Target, an ABC transporter domain-containing protein from Chloroflexi bacterium RBG_13_50_10 (possibly just one domain): MGLMERAKDQVRKFSGGMKRRLSIAMALVSDPQVLFLDEPTLGLDPQARRAIWEHIAGLKGKKTILLTTHYMEEADSLSDRIGIIDEGRVVALGTSQELKKNLFGMRNMVVSTESLTAEVIADLHNKYSRVAVTKGQLKISHKDLDFKEIVNHLHSRGVTVYSAALEQPTLEDVFIQITGKKLRD

Starting nanobody, numbered sequentially rather than by an antibody scheme: QVQLVESGGGSVQAGGSLRLSCAASGSSSIINIMGWYRQAPGKQRELVAAINNLGGTEYADFVKGRFTISRDNAKNTVYLQMNSLKPEDTAVYYCKAIDLRRGVGVGGVQYWGQGTQVTVSS

Computed backbone of the complex, before any changes:
Amino acid sequence: MGLMERAKDQVRKFSGGMKRRLSIAMALVSDPQVLFLDEPTLGLDPQARRAIWEHIAGLKGKKTILLTTHYMEEADSLSDRIGIIDEGRVVALGTSQELKKNLFGMRNMVVSTESLTAEVIADLHNKYSRVAVTKGQLKISHKDLDFKEIVNHLHSRGVTVYSAALEQPTLEDVFIQITGKKLRD
Amino acid sequence: QVQLVESGGGSVQAGGSLRLSCAASGSSSIINIMGWYRQAPGKQRELVAAINNLGGTEYADFVKGRFTISRDNAKNTVYLQMNSLKPEDTAVYYCKAIDLRRGVGVGGVQYWGQGTQVTVSS
Repeated sequence: MGLMERAKDQVRKFSGGMKRRLSIAMALVSDPQVLFLDEPTLGLDPQARRAIWEHIAGLKGKKTILLTTHYMEEADSLSDRIGIIDEGRVVALGTSQELKKNLFGMRNMVVSTESLTAEVIADLHNKYSRVAVTKGQLKISHKDLDFKEIVNHLHSRGVTVYSAALEQPTLEDVFIQITGKKLRD
Repeated sequence: QVQLVESGGGSVQAGGSLRLSCAASGSSSIINIMGWYRQAPGKQRELVAAINNLGGTEYADFVKGRFTISRDNAKNTVYLQMNSLKPEDTAVYYCKAIDLRRGVGVGGVQYWGQGTQVTVSS
């Protein structure tokens, strides 16, 4: 009785990352030449996800790996070649660099903000190629981004800016360009 | 079936300006990439400028600073403002459209206009 309850507690205390490493290890027991990994980091925190990425990277070149993910950063980090699927069809296939070629060097400015109003958001949509807003974060995509101009504009409109950074284009940007859709859960 | 109609070509003196237009019809959605290529007699067709549906642009090295590409997504129309024209710019200018959703891989399905002549006199 007590040993069974302690065994359950030990299993319950495993992190999601440790459970995923165990699942990958169990799949490798038969020494397969092809490994399928379906959403291998789904539900993990960023640190646990990174640890799984490192484990998968160690298998590259030794096994053929087919990986599915809805995390575009995961696909970009781990894959030699990437297929993008929309409405049951492959709509793009290539390396990360090949897929990003059609973005024509557009860049992202990611701004941590407060007090962002609908009027300011509409103004940004009129001026910049793409504007995406999530809670506390503003992403502006444009080719010739002027960092100081954007920050000064936001300040003049009463928006609090906590941080701002220029970032490289992502596979999410590629997906949106091709499909015109936001990513689905 | 996408169809492309160019306009705005013609003859101009060196240093002059022209504005090319290309309207796409037959698509219910915004065309992913539109652009301009040119072909002079005896030469290969070469990129002049391209613009994607997100506003990103690409220019050939020989036209930077002189030409500006733009588009109206609602009309699926692309424009090329050509300033400071040189005799070397004399060519047939072709509109190109790329539908990335219908192709497999990075190339998409390509459509071409019939071309419009630009002639620059010295």

The site spanned the target's helical residues E98, L99, N102, L103 and I176 to T179, strand residues around R89 to L93 and S129, and loop residues F104, M106 and K143. The nanobody's CDR1 and CDR2 gathered around target N102, F104 and Q177, while CDR3 reached toward E98, L99 and I178. All structures and outcomes here were computed, and no affinity was measured. Each step was compared with the incumbent, the best design up to then.

The first step, G56->N, changed a CDR2 glycine that only brushed target F104 and M106. It ranked better and became the incumbent. The asparagine lay against M106 and hydrogen-bonded to target S129 and the L103 backbone, so the gain probably came from placing an amide within reach of polar partners.

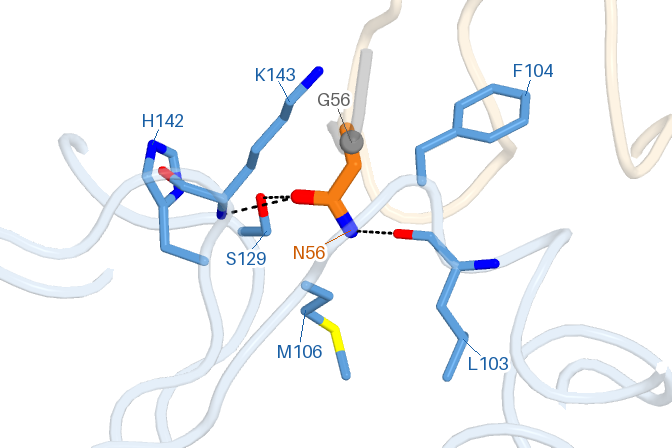
G56->N near target L103, M106 and S129, with the old side chain gray, the new one orange and target residues blue. In every panel, a dashed line is a polar contact in that particular model; the text follows the consensus of the predictions, so the two can differ.

L54->K replaced a CDR2 leucine that rested on target Q177 and made a backbone hydrogen bond to S129. The substitution was predicted to be severely damaging, and the binder could not be placed reliably. A charged amine may be costly to bury beside target L103, M106 and I176.

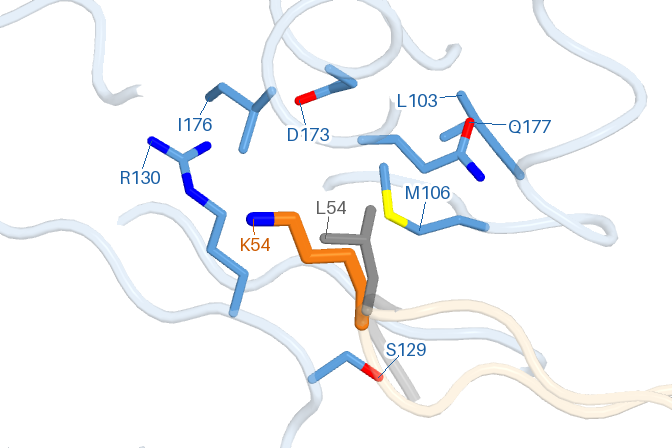
L54->K laid onto the earlier pose, near target L103, M106, I176 and Q177.

In CDR1, I33->N altered a side chain lying against target N102 and F104. It ranked worse. The asparagine kept touching F104 and hydrogen-bonded to N102 and Q177, but binder V106 lost its backbone hydrogen bond to N102. The new polar contacts apparently did not repay that loss and the reduced nonpolar surface.

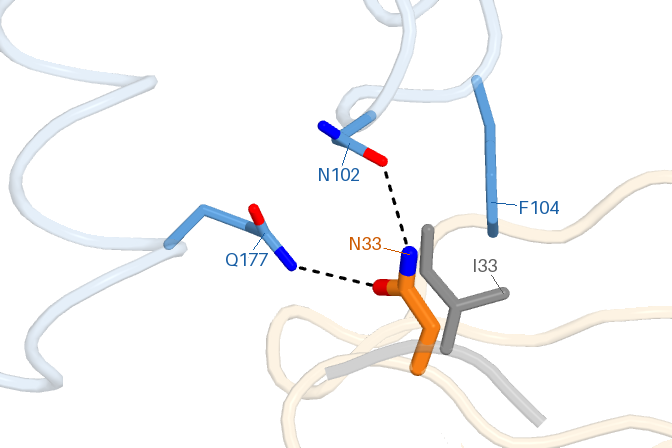
I33->N beside target N102, F104 and Q177.

L100->F enlarged a CDR3 residue in contact with target N102 and I178, and was predicted to be damaging. The ring kept those partners, but binder R101 left I178, and binder V106 traded target E98 and L99 for L93. The ring seems to have displaced the surrounding loop.

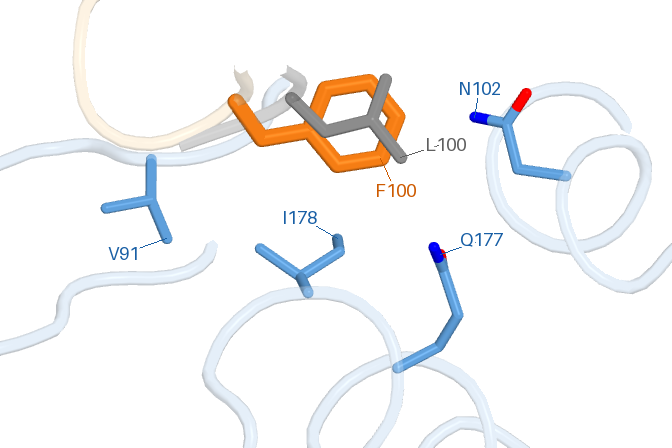
L100->F beside target V91, N102 and I178.

Binder N52, in CDR2, hydrogen-bonded to the target's N102 backbone and leaned on F104. With N52->I, the design ranked far worse and had no dependable binding mode. Isoleucine cannot make that side-chain bond, which may have been an anchor.

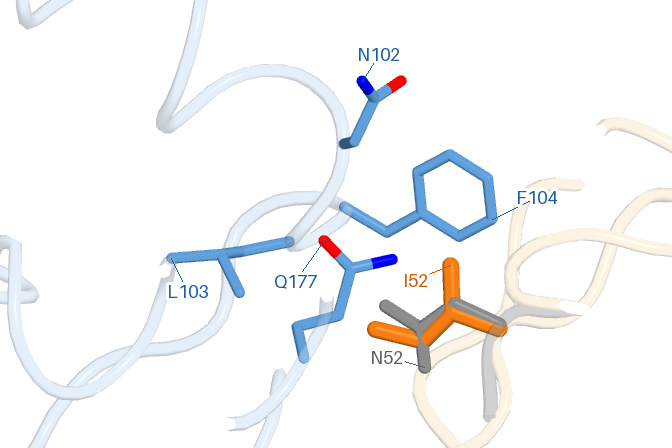
N52->I laid onto the earlier pose, near target N102 and F104.

G105->V added a side chain where CDR3 grazed target A92 and L93. The prediction was heavily damaging, with the binder's position left uncertain. Valine may have crowded the target or restricted a backbone shape available to glycine.

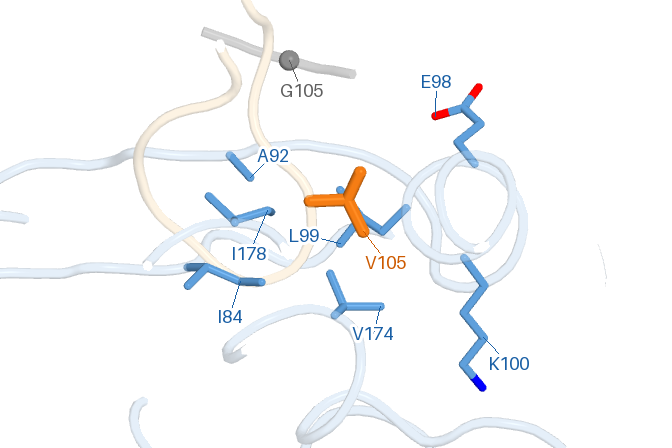
G105->V laid onto the earlier pose, near target A92, E98 and L99.

N52->S put a small polar residue in place of the amide that met the target's N102 backbone and F104. It ranked far worse, again without a trustworthy pose. Together with the isoleucine result, this suggested that the position needed asparagine's particular reach and hydrogen-bonding geometry.

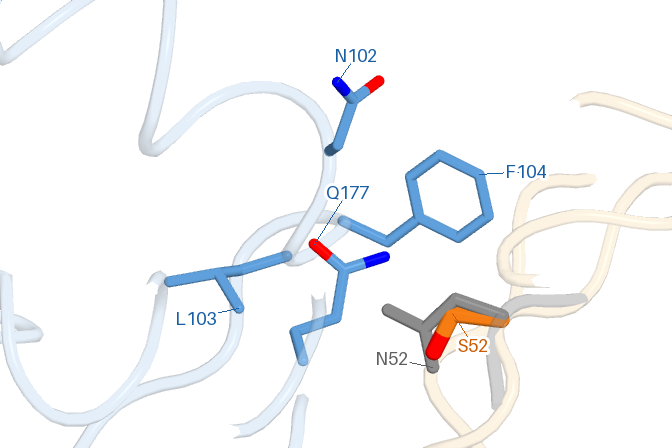
N52->S laid onto the earlier pose, near target N102 and F104.

R101->I changed a CDR3 arginine that, in the incumbent, touched target I178 and hydrogen-bonded through its backbone to R89. This was predicted to be strongly damaging. The I178 contact survived, but the R89 bond did not. Branching near the backbone may have shifted the loop. Losing the charge could also have mattered, since this arginine had paired with target E87 in the starting model.

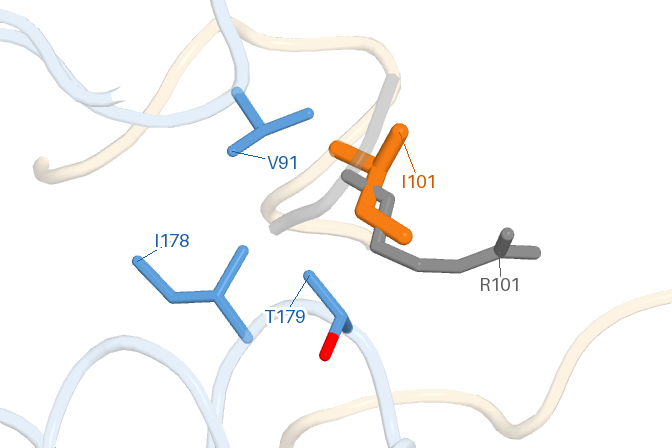
R101->I beside target V91, I178 and T179.

L54->P revisited the leucine that touched target Q177 and bonded to S129. The variant ranked far worse, and no convincing complex emerged. Proline has no backbone NH and constrains the chain, so it may have disrupted the S129 bond while also shortening the side chain's reach.

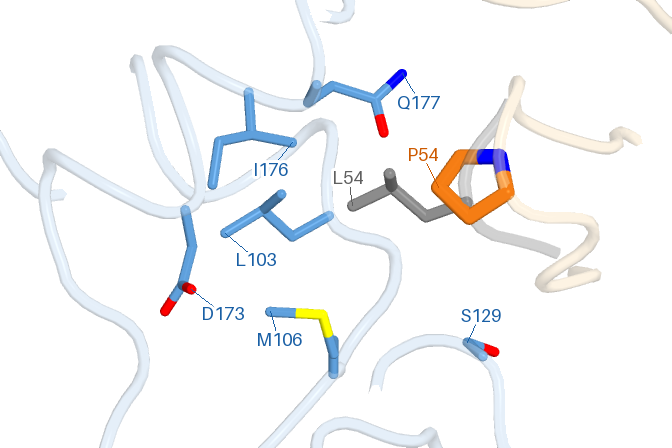
L54->P near target S129, I176 and Q177.

I33->V trimmed a methyl group from the residue against target N102 and F104. Small as it was, the substitution was predicted to be very damaging. Valine kept both partners and binder N56 gained contact with F104, but the bond from binder V106 to N102 vanished, as it had with asparagine. Isoleucine may help hold that arrangement together, though the contacts did not explain why valine fared worse than asparagine.

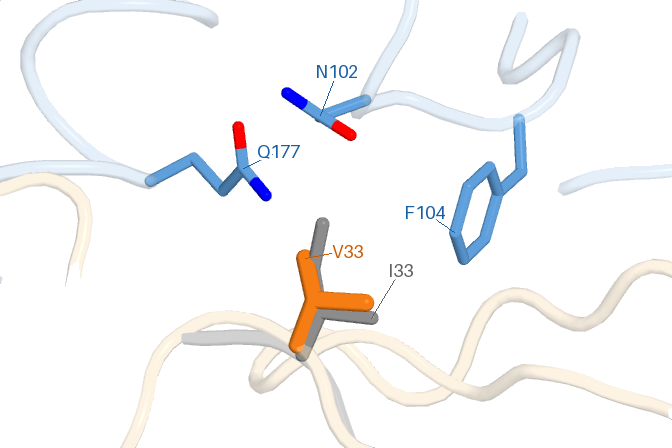
I33->V beside target N102, F104 and Q177.

T57->S changed a CDR2 residue whose backbone hydrogen-bonded to target K143. It was predicted to be tolerated, ranking about level with the incumbent, which kept its threonine. The bond remained, as might be expected of a contact made by the main chain.

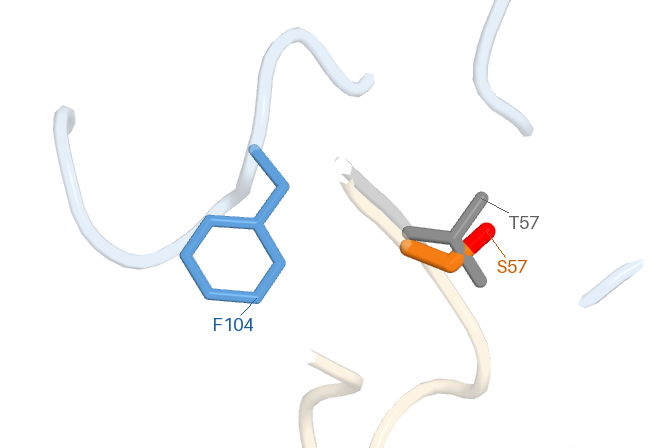
T57->S with target F104.

Next door, E58->Y swapped out a glutamate lying against target F104. It ranked far worse. Tyrosine still touched F104, so the contacts offered no explanation. One possibility is that the negative charge had been useful near target K143.

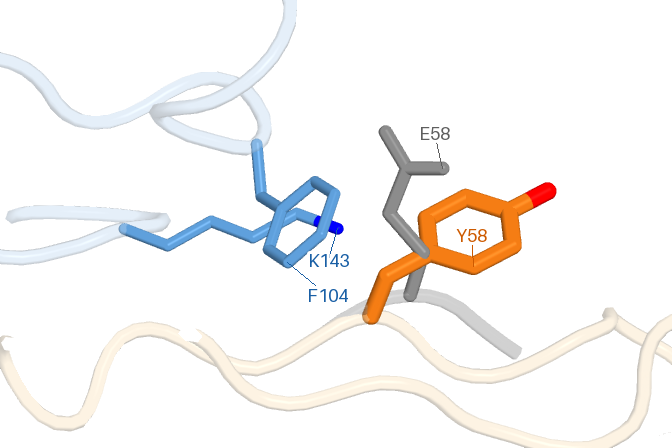
E58->Y near target F104 and K143.

N53->H replaced a CDR2 amide that hydrogen-bonded to target Q177, including its backbone. The substitution was predicted to be badly damaging. The binder adopted a different pose, with histidine against target L22. The bulkier ring probably could not reproduce the Q177 bonds.

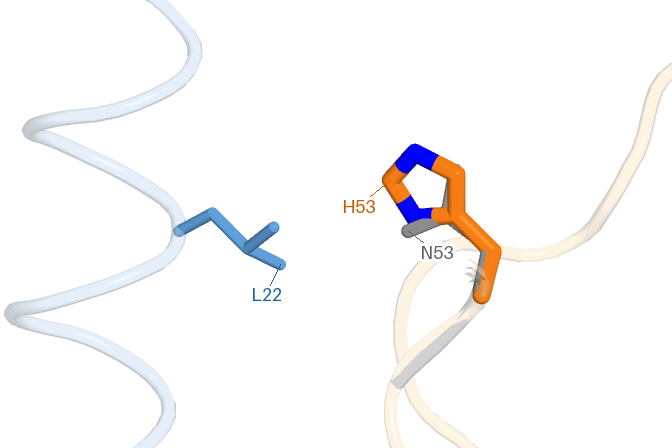
N53->H beside target L22, with the old binder laid onto the new pose.

G105->Y returned to the glycine that skimmed target A92 and L93. It ranked worse, with tyrosine making only faint contact with L93. Because this large residue did less harm than valine, size alone was an unlikely cause. Both may have cost backbone freedom, with branched valine the more restrictive.

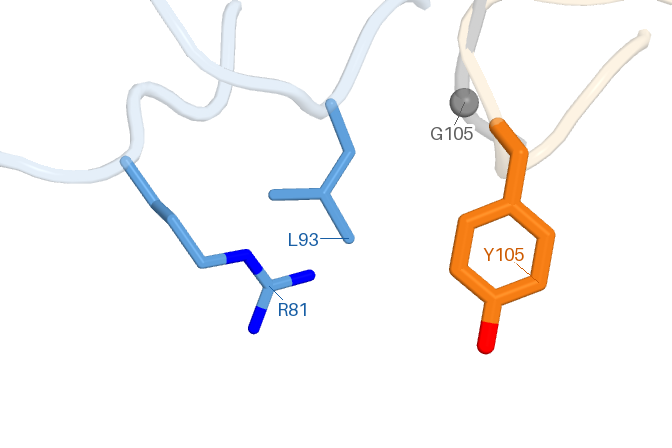
G105->Y near target R81 and L93.

L100->H put a polar ring where leucine met target N102 and I178. The change was predicted to be damaging. Histidine kept I178 but lost N102, and although binder N56 picked up F104, binder R101 again came away from I178. Both rings tried here had that effect on R101, suggesting that leucine's shape suited the loop better.

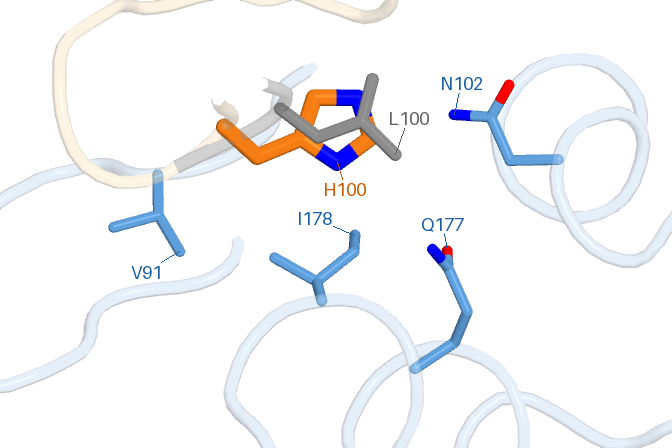
L100->H beside target V91, N102 and I178.

L54->F introduced an aromatic ring at the leucine that touched target Q177 and bonded to S129. It was predicted to be advantageous and became the incumbent, with N56 retained. Phenylalanine preserved those contacts and also reached target L103, M106, R130 and I176. It probably filled a largely nonpolar hollow that leucine only partly occupied, an interpretation consistent with the lysine and proline results.

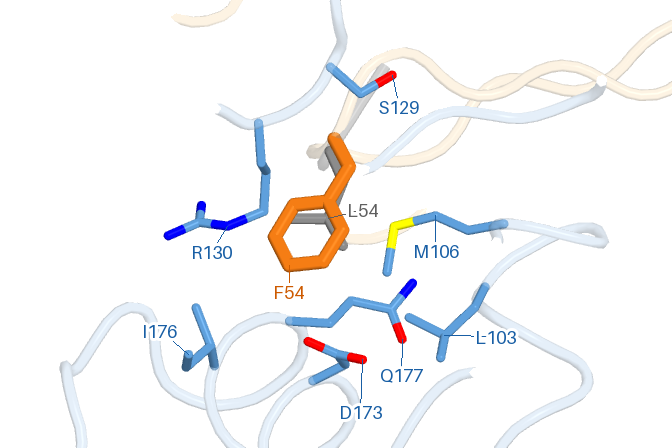
L54->F among target L103, M106, S129, R130, I176 and Q177.

In this incumbent, binder N56 lay against target M106 and K143 and hydrogen-bonded to S129 and the K143 backbone. N56->D ranked far worse. The pose changed, leaving aspartate just brushing target M26. Aspartate has nearly the same shape as asparagine, but its side chain is charged and cannot donate hydrogen bonds, and either difference could account for the result.

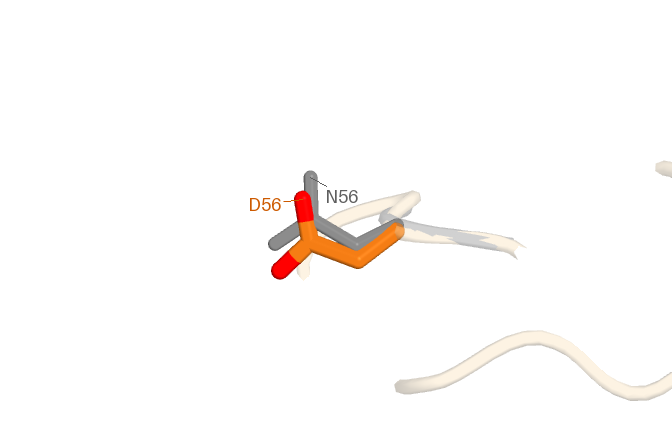
N56->D with the old binder laid onto the new pose and no target residue close enough to draw.

The best design carried G56->N + L54->F. It ranked far better than the start, and its interface was predicted with moderate confidence.

Its sequence: QVQLVESGGGSVQAGGSLRLSCAASGSSSIINIMGWYRQAPGKQRELVAAINNFGNTEYADFVKGRFTISRDNAKNTVYLQMNSLKPEDTAVYYCKAIDLRRGVGVGGVQYWGQGTQVTVSS

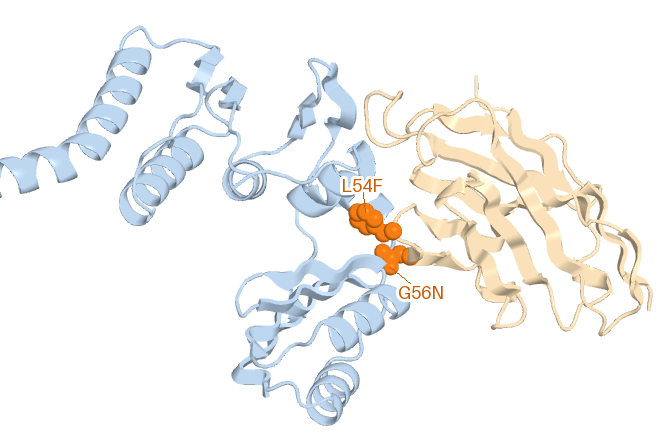
The final complex, with the target pale blue, the binder pale orange and the side chains that differ from the start as orange spheres.

For this target, the predictions favored a large nonpolar ring at binder position 54, against target L103, M106 and I176, and a neutral amide at 56, within reach of target S129 and K143. They also favored keeping asparagine at binder 52 and 53 for the hydrogen bonds to target N102 and Q177, isoleucine at 33 against target N102 and F104, and glutamate at 58 beside F104. In CDR3, they preferred leucine at 100 and arginine at 101 against target I178, and glycine at 105. Binder N32 and V106 also hydrogen-bonded to the target but were never varied, while position 57 accepted either threonine or serine.

The predictions argued against lysine or proline at 54, aspartate at 56, rings at 53, 58 or 100, isoleucine at 101, and added side chains at 105. Even conservative trimming at 33 or 52 was costly. The modelled gains came where a side chain added contacts in CDR2 while the surrounding anchors stayed in place.